# Substitutions in an Antibody Fv Against a crAss001_48 Related Protein

The target is the crAss001_48 related protein from Paraburkholderia phosphatilytica, possibly one domain of it. Structures and binding outcomes here all come from a structure prediction model: they are plausible estimates, not measurements.

Target sequence: MMSDYQARVIEEFEELSDRLVKLQAFITSSPVHAALPDDERTRLAAQCAAMTTYAYVLLERIKAFGGLAA

Starting design, heavy then light chain: VH: QVQLVQSGAEVKKPGSSVKVSCKASGGSLSKQAVGWVRQAPGQGLEWVGSVAPDVAYLNYARKFQGRVTITADKSSNIAYMELTSLRFEDTAVYYCARSMEPQYRYDSDLPIYTYAVWGQGTTVTVSS VL: QSALTQPPSASGSPGQSVTISCTGTYNDFSIYHYESWYQQHAGKVPKLMIFENNDRPSGVPDRFSGSKSGNTASLTVSGLQAEDEADYYCSSYDAIRQTLVFGGGTKLTVL

Computed backbone of the complex, before any changes:
């Protein structure tokens, strides 16, 4: 049986992953993004990188306790 | 209206290289991705990689990393896939495909997740 | 081995509904996004049937529908017709690697 904290880690990963995909789509395809100042585009790219690292770490924690298709 | 026409069949020896071309008509290569998908005889579809040069996207499936190069020339509307160090298991039909045009709704339009238009395929046979 | 698992075959009689599953494996990935479905008749090129889990391109009949629950996507073909006999492939986007993957395919037979 999965603990409450393990369930919260999984929920956090799912929420982060959804936000990451939306940010990737914004950076990649949105004309609003293309019209932003260079500094803001740089910050958004950095935000995307940080979220990717965080998602990877949460995934590794979930794999360690046997979550998701375990 | 959009059509993708690929170069003709190739017969190659193990260890050689192949470069398949894919010419697009009826649209530019701006925000659309060009992807490459192969299918070995009697087998399923296997993603090789995609390029979307206007948004600096270029990624390959892990198994092809180091052996594949995918490029696109927007001025000629031609995309290329080059596969090196060919092996017998590289025998397949290689398809190029284009993504749907971005609709810019809901921040969900990624150029690589759908392939709406497919080329006719290029058969690559690797044999001694 | 594909990271997306599909049953190798499915069947139904004309007029019935058939559902084909596509489940992400846990080994290297946890959650996939933007599932799409492709139909391929023998000797033909693939055709996009469903994108973004449940959207249909223009010209695809509404008897083709998609859904997703957890890490399993499903394609449902209702009102099964003889021309629906084909191979069906799911695909999904890996946001961490920014790559695409196809499932192994399902051969749909109309009895």
């Amino acid at each position: 049986m999965m603990s409450d904290y393990q369930a919260r880690v999984i929920e956090e990963f799912e929420e982060l992953s959804d936000r990451l995909v939306k940010l990737q789509a914004f950076i990649t395809s949105s004309p609003v993004h293309a019209a932003l100042p260079d500094d803001e585009r740089t910050r958004l790219a950095a935000q995307c990188a940080a979220m990717t690292t965080y998602a990877y770490v949460l995934l590794e924690r979930i794999k360690a306790f046997g979550g998701l298709a375990a | 209206q959009v059509q993708l026409v690929q170069s003709g069949a190739e017969v190659k020896k193990p260890g050689s290289s192949v470069k398949v071309s894919c010419k697009a008509s009826g649209g530019s290569l701006s925000k659309q991705a060009v992807g490459w998908v192969r299918q070995a005889p009697g087998q399923g579809l296997e993603w090789v990689g995609s390029v979307a040069p206007d948004v600096a996207y270029l990624n390959y499936a892990r198994k092809f990393q180091g052996r594949v190069t995918i490029t696109a020339d927007k001025s000629s509307n031609i995309a290329y896939m080059e596969l090196t160090s060919l092996r017998f298991e590289d025998t397949a039909v290689y398809y190029c495909a284009r993504s749907m045009e971005p609709q810019y709704r809901y921040d969900s339009d990624l150029p690589i997740y759908t392939y709406a238009v497919w080329g006719q395929g290029t058969t690559v046979t690797v044999s001694s | 081995q594909s990271a997306l698992t599909q049953p190798p075959s499915a069947s139904g009689s004309p007029g019935q509904s058939v559902t084909i599953s596509c489940t992400g494996t846990y080994n290297d990935f946890s959650i996939y996004h933007y599932e799409s479905w492709y139909q391929q008749h023998a000797g033909k090129v693939p055709k996009l049937m469903i994108f973004e889990n449940n959207d249909r391109p223009s010209g695809v009949p509404d008897r083709f529908s998609g859904s997703k629950s957890g890490n399993t996507a499903s394609l449902t073909v209702s009102g099964l017709q003889a021309e629906d006999e084909a191979d069906y492939y799911c695909s999904s986007y890996d946001a961490i690697r920014q790559t695409l993957v196809f499932g192994g395919g399902t051969k749909l037979t109309v009895l």

Binder residues carry the prefix H: or L: and are numbered sequentially along each chain; target residues are called "target". In the starting model, the Fv sits mainly on target helices. H:Val55 in CDR-H2 lies against target Thr28, while CDR-H3 places H:Tyr104 by target Ser30 and Pro31 and H:Leu110 by target Ala25. The light chain contributes L:Ile31 beside target Phe13 and Glu14, and L:Tyr93, L:Ala95 and L:Gln98 around target Gln24. This design is the first parent sequence.

## H:Y57I + H:S108D + L:Q98K

Problem: H:Tyr57 (CDR-H2) has no lasting target contact, H:Ser108 (CDR-H3) grazes target Ala25, and L:Gln98 (CDR-L3) rests on target Gln24. What do isoleucine, aspartate and lysine do here?

Solution: The mutant scores below the parent sequence, which is kept. The model finds no reliable placement, so there are no new contacts to read. The charge added at L:98 may be unwelcome beside neutral Gln24, but three substitutions changed together.

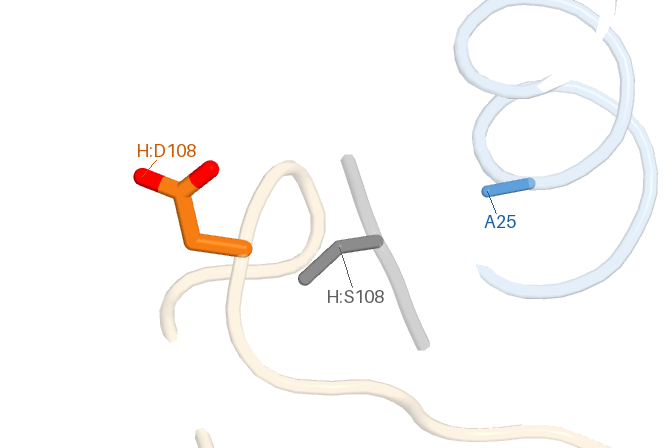
H:S108D near target Ala25, with the variant laid onto the earlier pose; the old side chain is gray, the new one orange and target residues blue. The close-ups each come from a single predicted structure, whose polar contacts are dashed; the text follows the consensus of the predictions, so the two can differ.

## H:Y57I + H:S108D + L:H33K

Problem: The same two heavy-chain substitutions now join L:H33K. L:His33 (CDR-L1) makes no lasting contact. Does lysine find a partner?

Solution: This mutant is a better predicted binder, and all three substitutions enter the parent sequence. L:Lys33 lies along target Ser17 and Asp18, its side chain hydrogen-bonding to the backbone of Glu14. H:Ile57 now meets Thr28, and H:Asp108 lightly touches Lys22. A positive charge plausibly suits the acidic patch of Glu14 and Asp18, though the gain belongs to the trio.

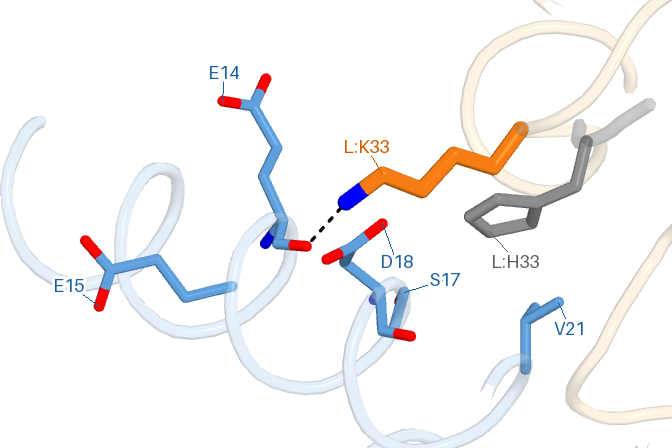
L:H33K with target Glu14, Glu15, Ser17, Asp18 and Val21.

## H:D54L + L:F29V + L:E35V

Problem: H:Asp54 (CDR-H2), L:Phe29 and L:Glu35 (both CDR-L1) all lack steady contacts. What follows when all three become hydrophobic?

Solution: The mutant scores level with the parent sequence, which stays unchanged. H:Leu54 reaches target Ser29 and L:Val29 nestles among Ile10, Phe13 and Ile62, while L:Val35 stays idle. H:Tyr113 also gains side-chain hydrogen bonds to the backbone of Val21 and Ala25. Why these extra contacts bring no predicted gain is unclear.

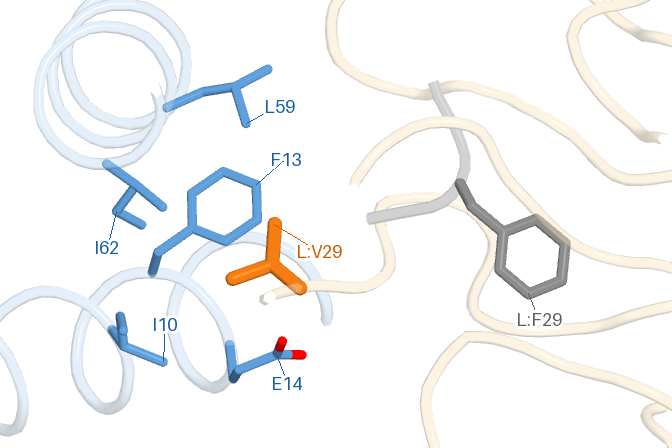
L:F29V with target Ile10, Phe13, Glu14, Leu59 and Ile62, the old binder laid onto the new pose.

## H:M100R + H:I112P + L:Q98K

Problem: In CDR-H3, H:Met100 is free of the target and H:Ile112 sits against target Ala25; L:Gln98 covers Gln24. Can arginine, proline and lysine replace them?

Solution: Predicted binding falls far below the parent sequence, which is retained. No dependable pose emerges. Two of the substitutions add positive charge, a possible difficulty, but this mutant cannot say which change matters.

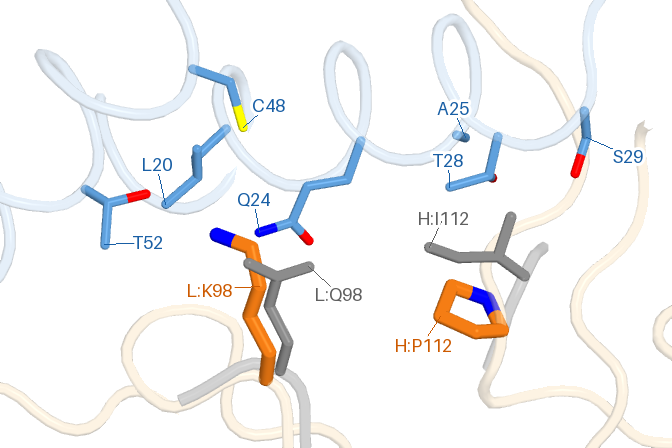
L:Q98K and H:I112P near target Leu20, Gln24, Ala25, Thr28, Ser29, Cys48 and Thr52, the variant laid onto the earlier pose.

## L:Q98K

Problem: L:Gln98 lies against target Gln24. What does lysine do there on its own?

Solution: It is expected to reduce affinity greatly, and the parent sequence keeps glutamine. The binding pose can no longer be trusted. With a single substitution, the effect belongs to L:98: a charged side chain probably fits poorly where two neutral, polar glutamines meet.

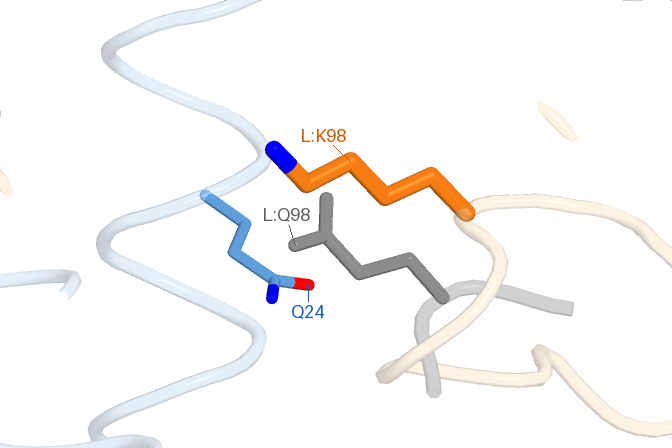
L:Q98K beside target Gln24.

## H:D108S + L:Y93D + L:A95V

Problem: H:Asp108 lightly touches target Lys22. In CDR-L3, L:Tyr93 lies on Val21 and Gln24 and hydrogen-bonds to Gln24, which also receives a backbone hydrogen bond from L:Ala95. How do serine, aspartate and valine compare?

Solution: Much worse: the mutant scores far below the parent sequence and is set aside. The model offers no settled interface. Exchanging the aromatic L:Tyr93 for a small, charged residue is a likely cause, but none of the three is tested alone.

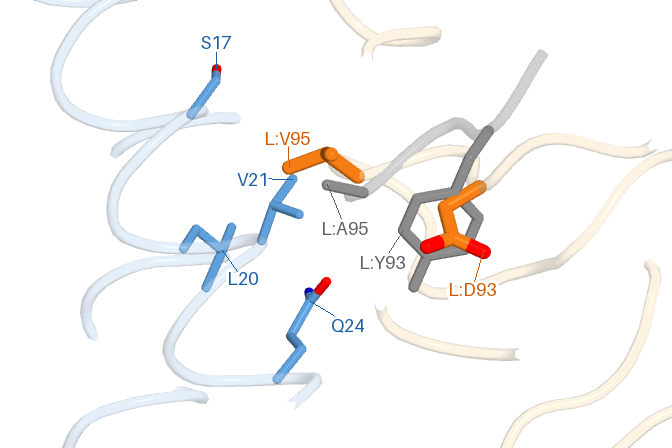
L:A95V and L:Y93D with target Ser17, Leu20, Val21 and Gln24.

## H:D109S

Problem: H:Asp109 (CDR-H3) only skims target Lys22. What changes if it becomes serine?

Solution: The mutant scores above the parent sequence, and H:Ser109 is carried forward. Serine rests on target Ala25, H:Leu110 gains a backbone hydrogen bond to Ser29, and L:Phe29 meets Tyr56; L:Tyr26 loses Ala69. A small, uncharged residue probably sits more easily beside alanine than aspartate does.

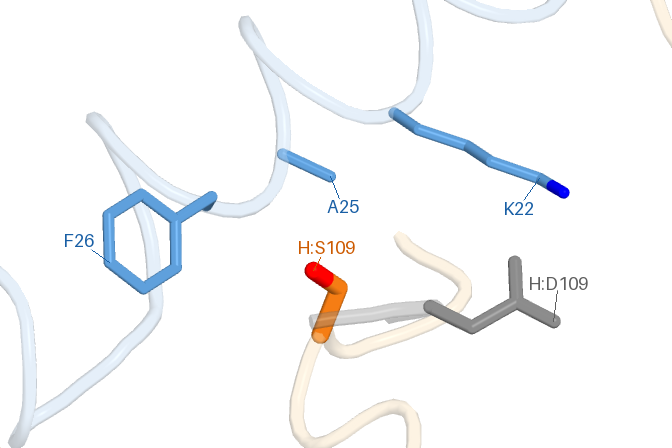
H:D109S with target Lys22, Ala25 and Phe26.

## H:V55S + H:R105D + L:S30R

Problem: H:Val55 packs among target Ser29, Pro31 and Ala34. H:Arg105 (CDR-H3) is unengaged, and L:Ser30 (CDR-L1) just reaches Leu59. What do serine, aspartate and arginine bring?

Solution: This is a poorer predicted binder, so the parent sequence stands. H:Ser55 trades its hydrophobic contacts for a side-chain hydrogen bond to the backbone of Thr28. H:Asp105 remains unengaged and L:Arg30 gains no partner. Lost hydrophobic contact at H:55 could contribute, but the substitutions are not separated.

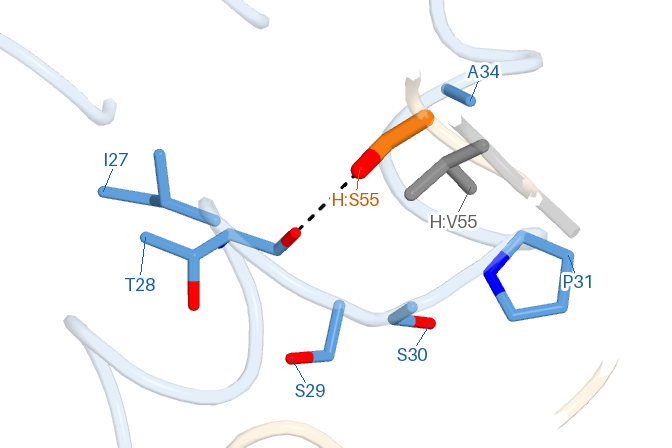
H:V55S with target Ile27, Thr28, Ser29, Ser30, Pro31 and Ala34.

## H:L29I + H:D54L + H:V55S

Problem: H:V55S returns in new company. H:Leu29 (CDR-H1) is clear of the target, H:Asp54 leans on target Pro31, and H:Val55 meets Ser29, Pro31 and Ala34. Does this set fare differently?

Solution: It is expected to enhance affinity, and all three substitutions join the parent sequence. H:Leu54 covers Pro31 and Ala34, while H:Ser55 packs against Thr28 and hydrogen-bonds to its backbone. H:Ile29 stays clear. H:Leu110 loses its backbone hydrogen bond to Ser29. Leucine plausibly suits the nonpolar Pro31 and Ala34 better than charged aspartate, though credit is shared.

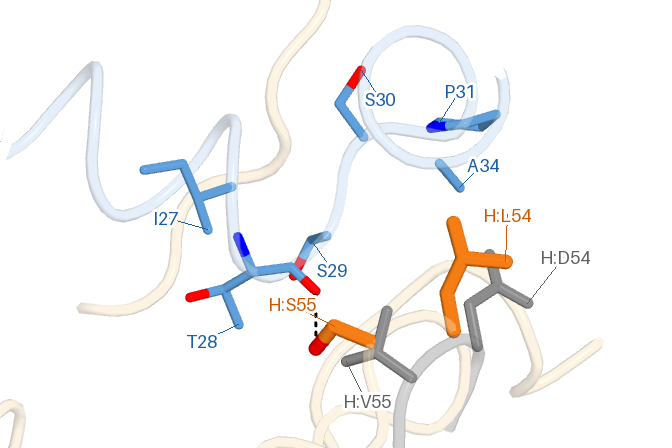
H:V55S and H:D54L with target Ile27, Thr28, Ser29, Ser30, Pro31 and Ala34, the old binder laid onto the new pose.

## L:Q98K in the current parent

Problem: L:Gln98 still rests on target Gln24. Is lysine tolerated now that the heavy chain has changed?

Solution: No. The mutant again scores far below the parent sequence, which keeps glutamine, and again no reliable pose is found. The same mismatch between a charged residue and a neutral, polar contact probably applies.

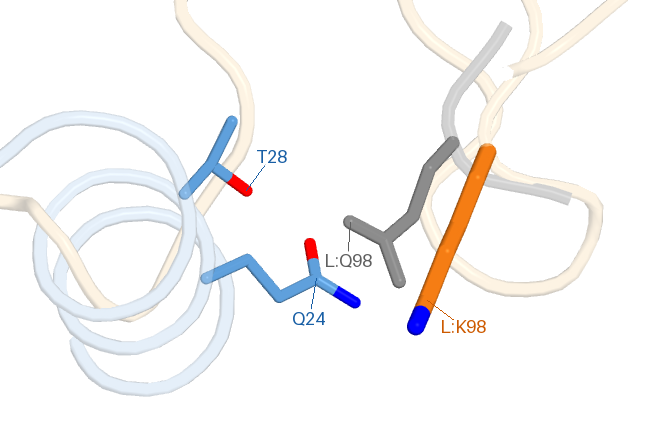
L:Q98K near target Gln24 and Thr28, the variant laid onto the earlier pose.

## H:I112P

Problem: H:Ile112 now contacts target Gln24, Ala25 and Thr28. What does proline, tested alone, change?

Solution: Predicted binding is essentially unchanged, and isoleucine remains in the parent sequence. Proline keeps only Ala25, and H:Leu54 and H:Tyr113 lose contacts with Ala34 and Val21. Lys22, however, gains several partners, including a salt bridge with L:Glu52. These gains may offset the losses.

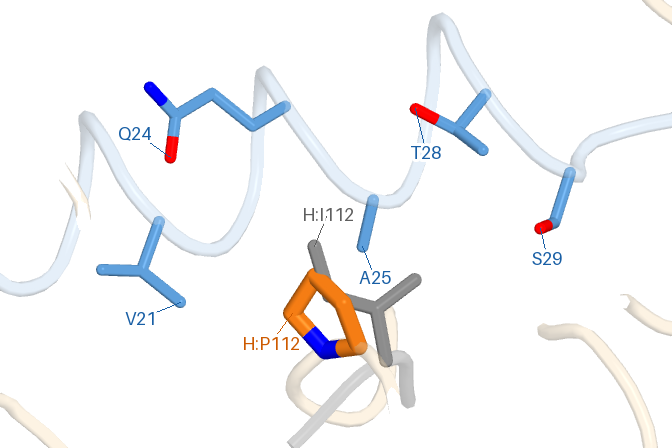
H:I112P with target Val21, Gln24, Ala25, Thr28 and Ser29.

## L:S30R

Problem: L:Ser30 lightly touches target Tyr56 and Leu59. Can a long, charged arginine do more from the same spot?

Solution: The mutant scores below the parent sequence, so serine stays. Arginine grazes only Leu59, and the whole pose shifts. A bulky, charged residue without a partner of opposite charge may be a poor fit here.

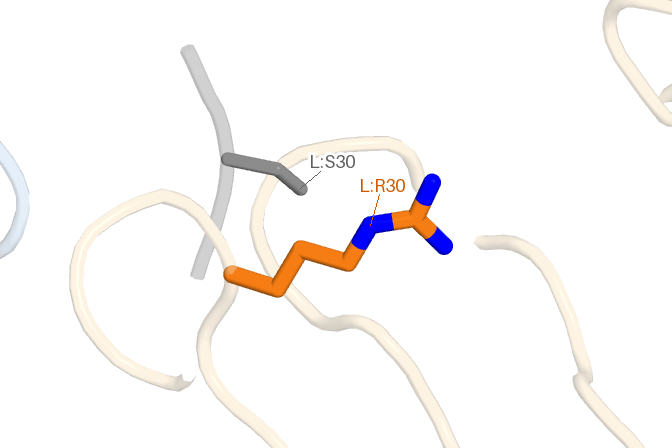
L:S30R, with no target residue close enough to be drawn.

## L:D28I

Problem: L:Asp28 (CDR-L1) is not in contact with the target. Would isoleucine add useful hydrophobic surface?

Solution: It does make a contact, with target Gly67, yet the mutant is a poorer predicted binder and is not adopted. The pose shifts: H:Ile57 leaves Thr28, L:Ile31 leaves Ala55, and L:Lys33 loses its hydrogen bond to Ser17. The new contact probably does not repay those losses.

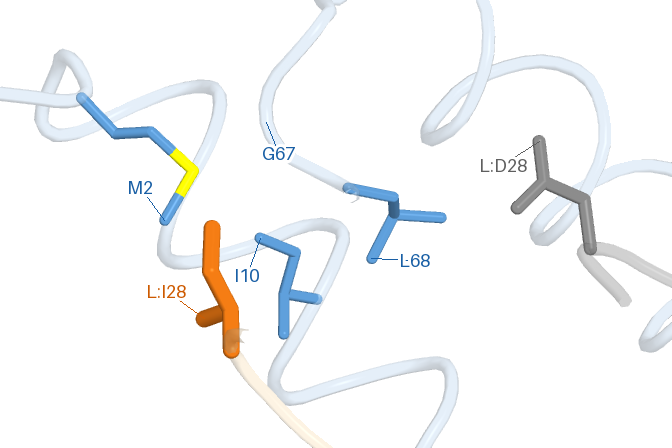
L:D28I with target Met2, Ile10, Gly67 and Leu68, the old binder laid onto the new pose.

## L:A95G

Problem: L:Ala95 reaches target Gln24 through a backbone hydrogen bond. Does trimming its side chain to glycine matter?

Solution: It is expected to reduce affinity, and alanine is retained. The backbone hydrogen bond survives, so the direct contact does not explain the drop. Elsewhere, H:Leu54, H:Tyr113 and L:Ile31 lose contacts with Ala34, Val21 and Ala55, which may contribute.

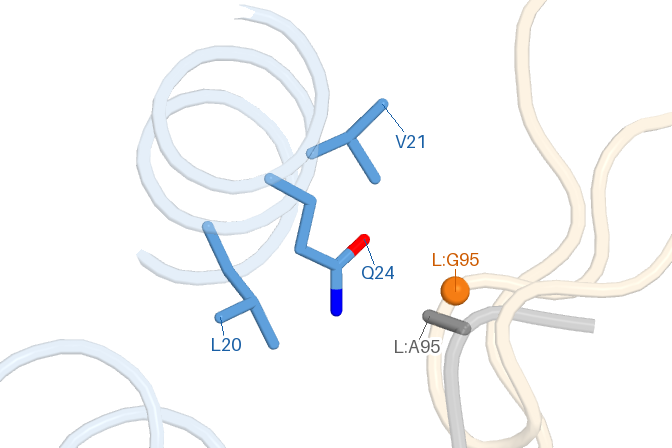
L:A95G with target Leu20, Val21 and Gln24.

## L:F29L

Problem: L:Phe29 brushes target Tyr56. Can leucine, hydrophobic but not aromatic, take its place?

Solution: The mutant scores below the parent sequence, which keeps phenylalanine. Leucine lightly touches Tyr56, Glu60 and Lys63, more residues than before, so the contacts leave the decline unexplained.

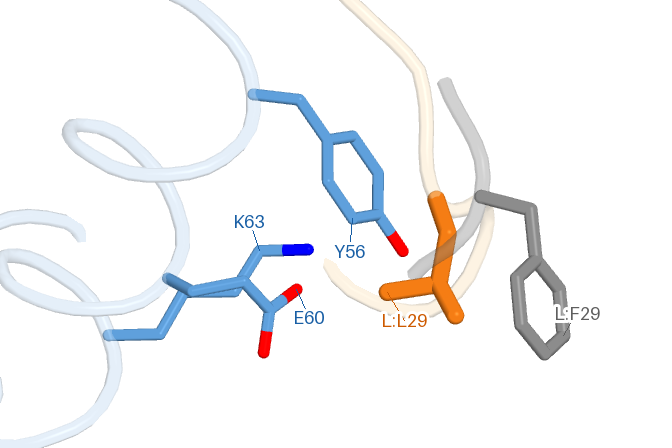
L:F29L with target Tyr56, Glu60 and Lys63.

## H:I112P + L:I31A + L:E35V

Problem: H:Ile112 touches target Gln24, Ala25 and Thr28; L:Ile31 fills a space among Phe13, Ala55 and Tyr56; L:Glu35 is unengaged. What happens with proline, alanine and valine?

Solution: The mutant falls far below the parent sequence and is rejected. L:Ala31 has no lasting contact, and L:Lys33 loses its links to Ser17 and Asp18. Since H:I112P alone is neutral, the small L:Ala31 is a likely culprit, although L:E35V is never isolated.

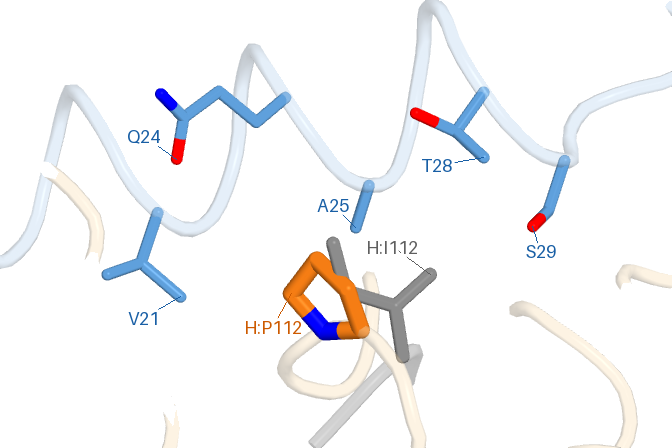
H:I112P with target Val21, Gln24, Ala25, Thr28 and Ser29.

## L:F29V + L:I31S + L:Q98K

Problem: L:Phe29 skims target Tyr56, L:Ile31 packs with Phe13, Ala55 and Tyr56, and L:Gln98 covers Gln24. How do valine, serine and lysine perform together?

Solution: Predicted binding is much poorer, and the parent sequence is unchanged. No trustworthy pose is available. L:Q98K alone has a similarly large effect, so it probably suffices; polar serine at L:31 may add to the harm.

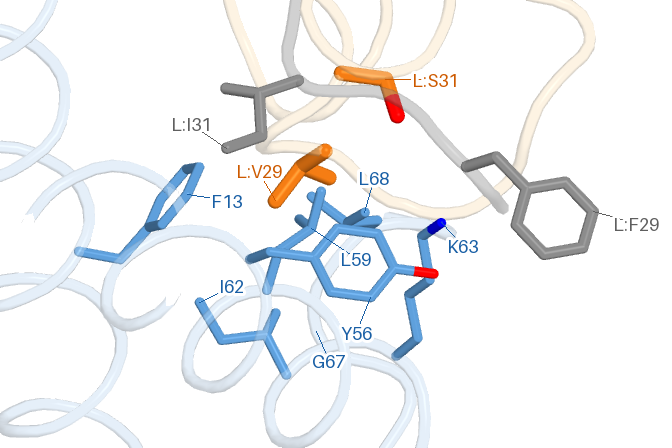
L:I31S and L:F29V near target Phe13, Tyr56, Leu59, Ile62, Lys63, Gly67 and Leu68, the variant laid onto the earlier pose.

## H:D107P + L:S30V + L:I96L

Problem: H:Asp107 (CDR-H3) is free of the target, L:Ser30 grazes Tyr56 and Leu59, and L:Ile96 (CDR-L3) grazes Thr52. Do proline, valine and leucine improve on them?

Solution: They score below the parent sequence, which stands. H:Pro107 remains free, L:Val30 brushes Leu59, and L:Leu96 lightly meets Thr52 and Tyr56. Such small differences do not account for the result.

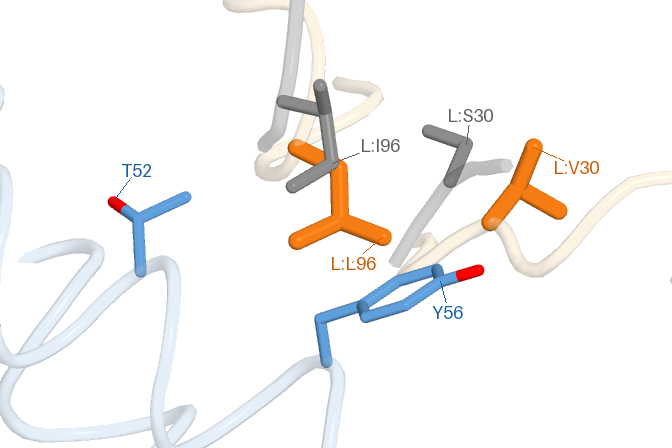
L:I96L and L:S30V with target Thr52 and Tyr56.

## The final design

The overall best is the parent sequence formed by H:L29I + H:D54L + H:V55S on top of the earlier gains. It is predicted to bind far better than the starting design, with moderate confidence in its interface.

Final design, heavy then light chain: VH: QVQLVQSGAEVKKPGSSVKVSCKASGGSISKQAVGWVRQAPGQGLEWVGSVAPLSAILNYARKFQGRVTITADKSSNIAYMELTSLRFEDTAVYYCARSMEPQYRYDDSLPIYTYAVWGQGTTVTVSS VL: QSALTQPPSASGSPGQSVTISCTGTYNDFSIYKYESWYQQHAGKVPKLMIFENNDRPSGVPDRFSGSKSGNTASLTVSGLQAEDEADYYCSSYDAIRQTLVFGGGTKLTVL

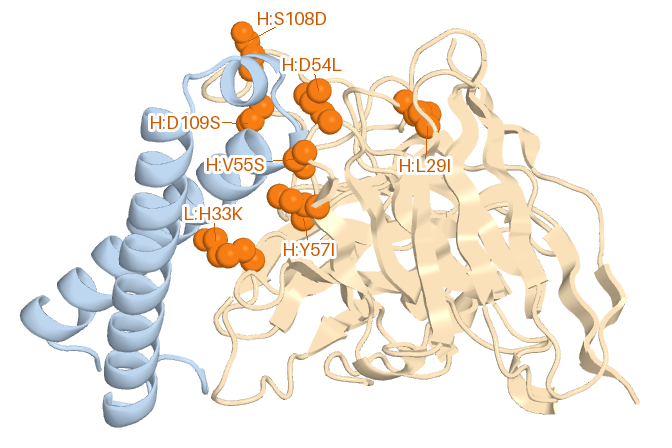
The whole final complex, target pale blue and binder pale orange, with side chains that differ from the start as orange spheres.

## What this target wants from a binder

The predictions favor a neutral, polar glutamine at L:98 beside target Gln24; lysine there fails alone in two parents. They also favor keeping aromatic L:Tyr93 and small L:Ala95 nearby, though L:Y93D is tested only in combination. At L:33, lysine suits acidic Glu14 and Asp18, and at L:31 a hydrophobic isoleucine fills the space by Phe13, Ala55 and Tyr56; both lessons rest on grouped substitutions.

On the heavy chain, small, uncharged H:Ser109 has the clearest support. H:Leu54 matches nonpolar Pro31 and Ala34, but H:Ser55 appears in both a better and a poorer mutant, so its own value is uncertain. H:112 accepts isoleucine or proline.

Best avoided are lysine at L:98, arginine at L:30, isoleucine at L:28, glycine at L:95 and leucine at L:29. An added contact is no guarantee of a better predicted binder, especially when the pose shifts to make it.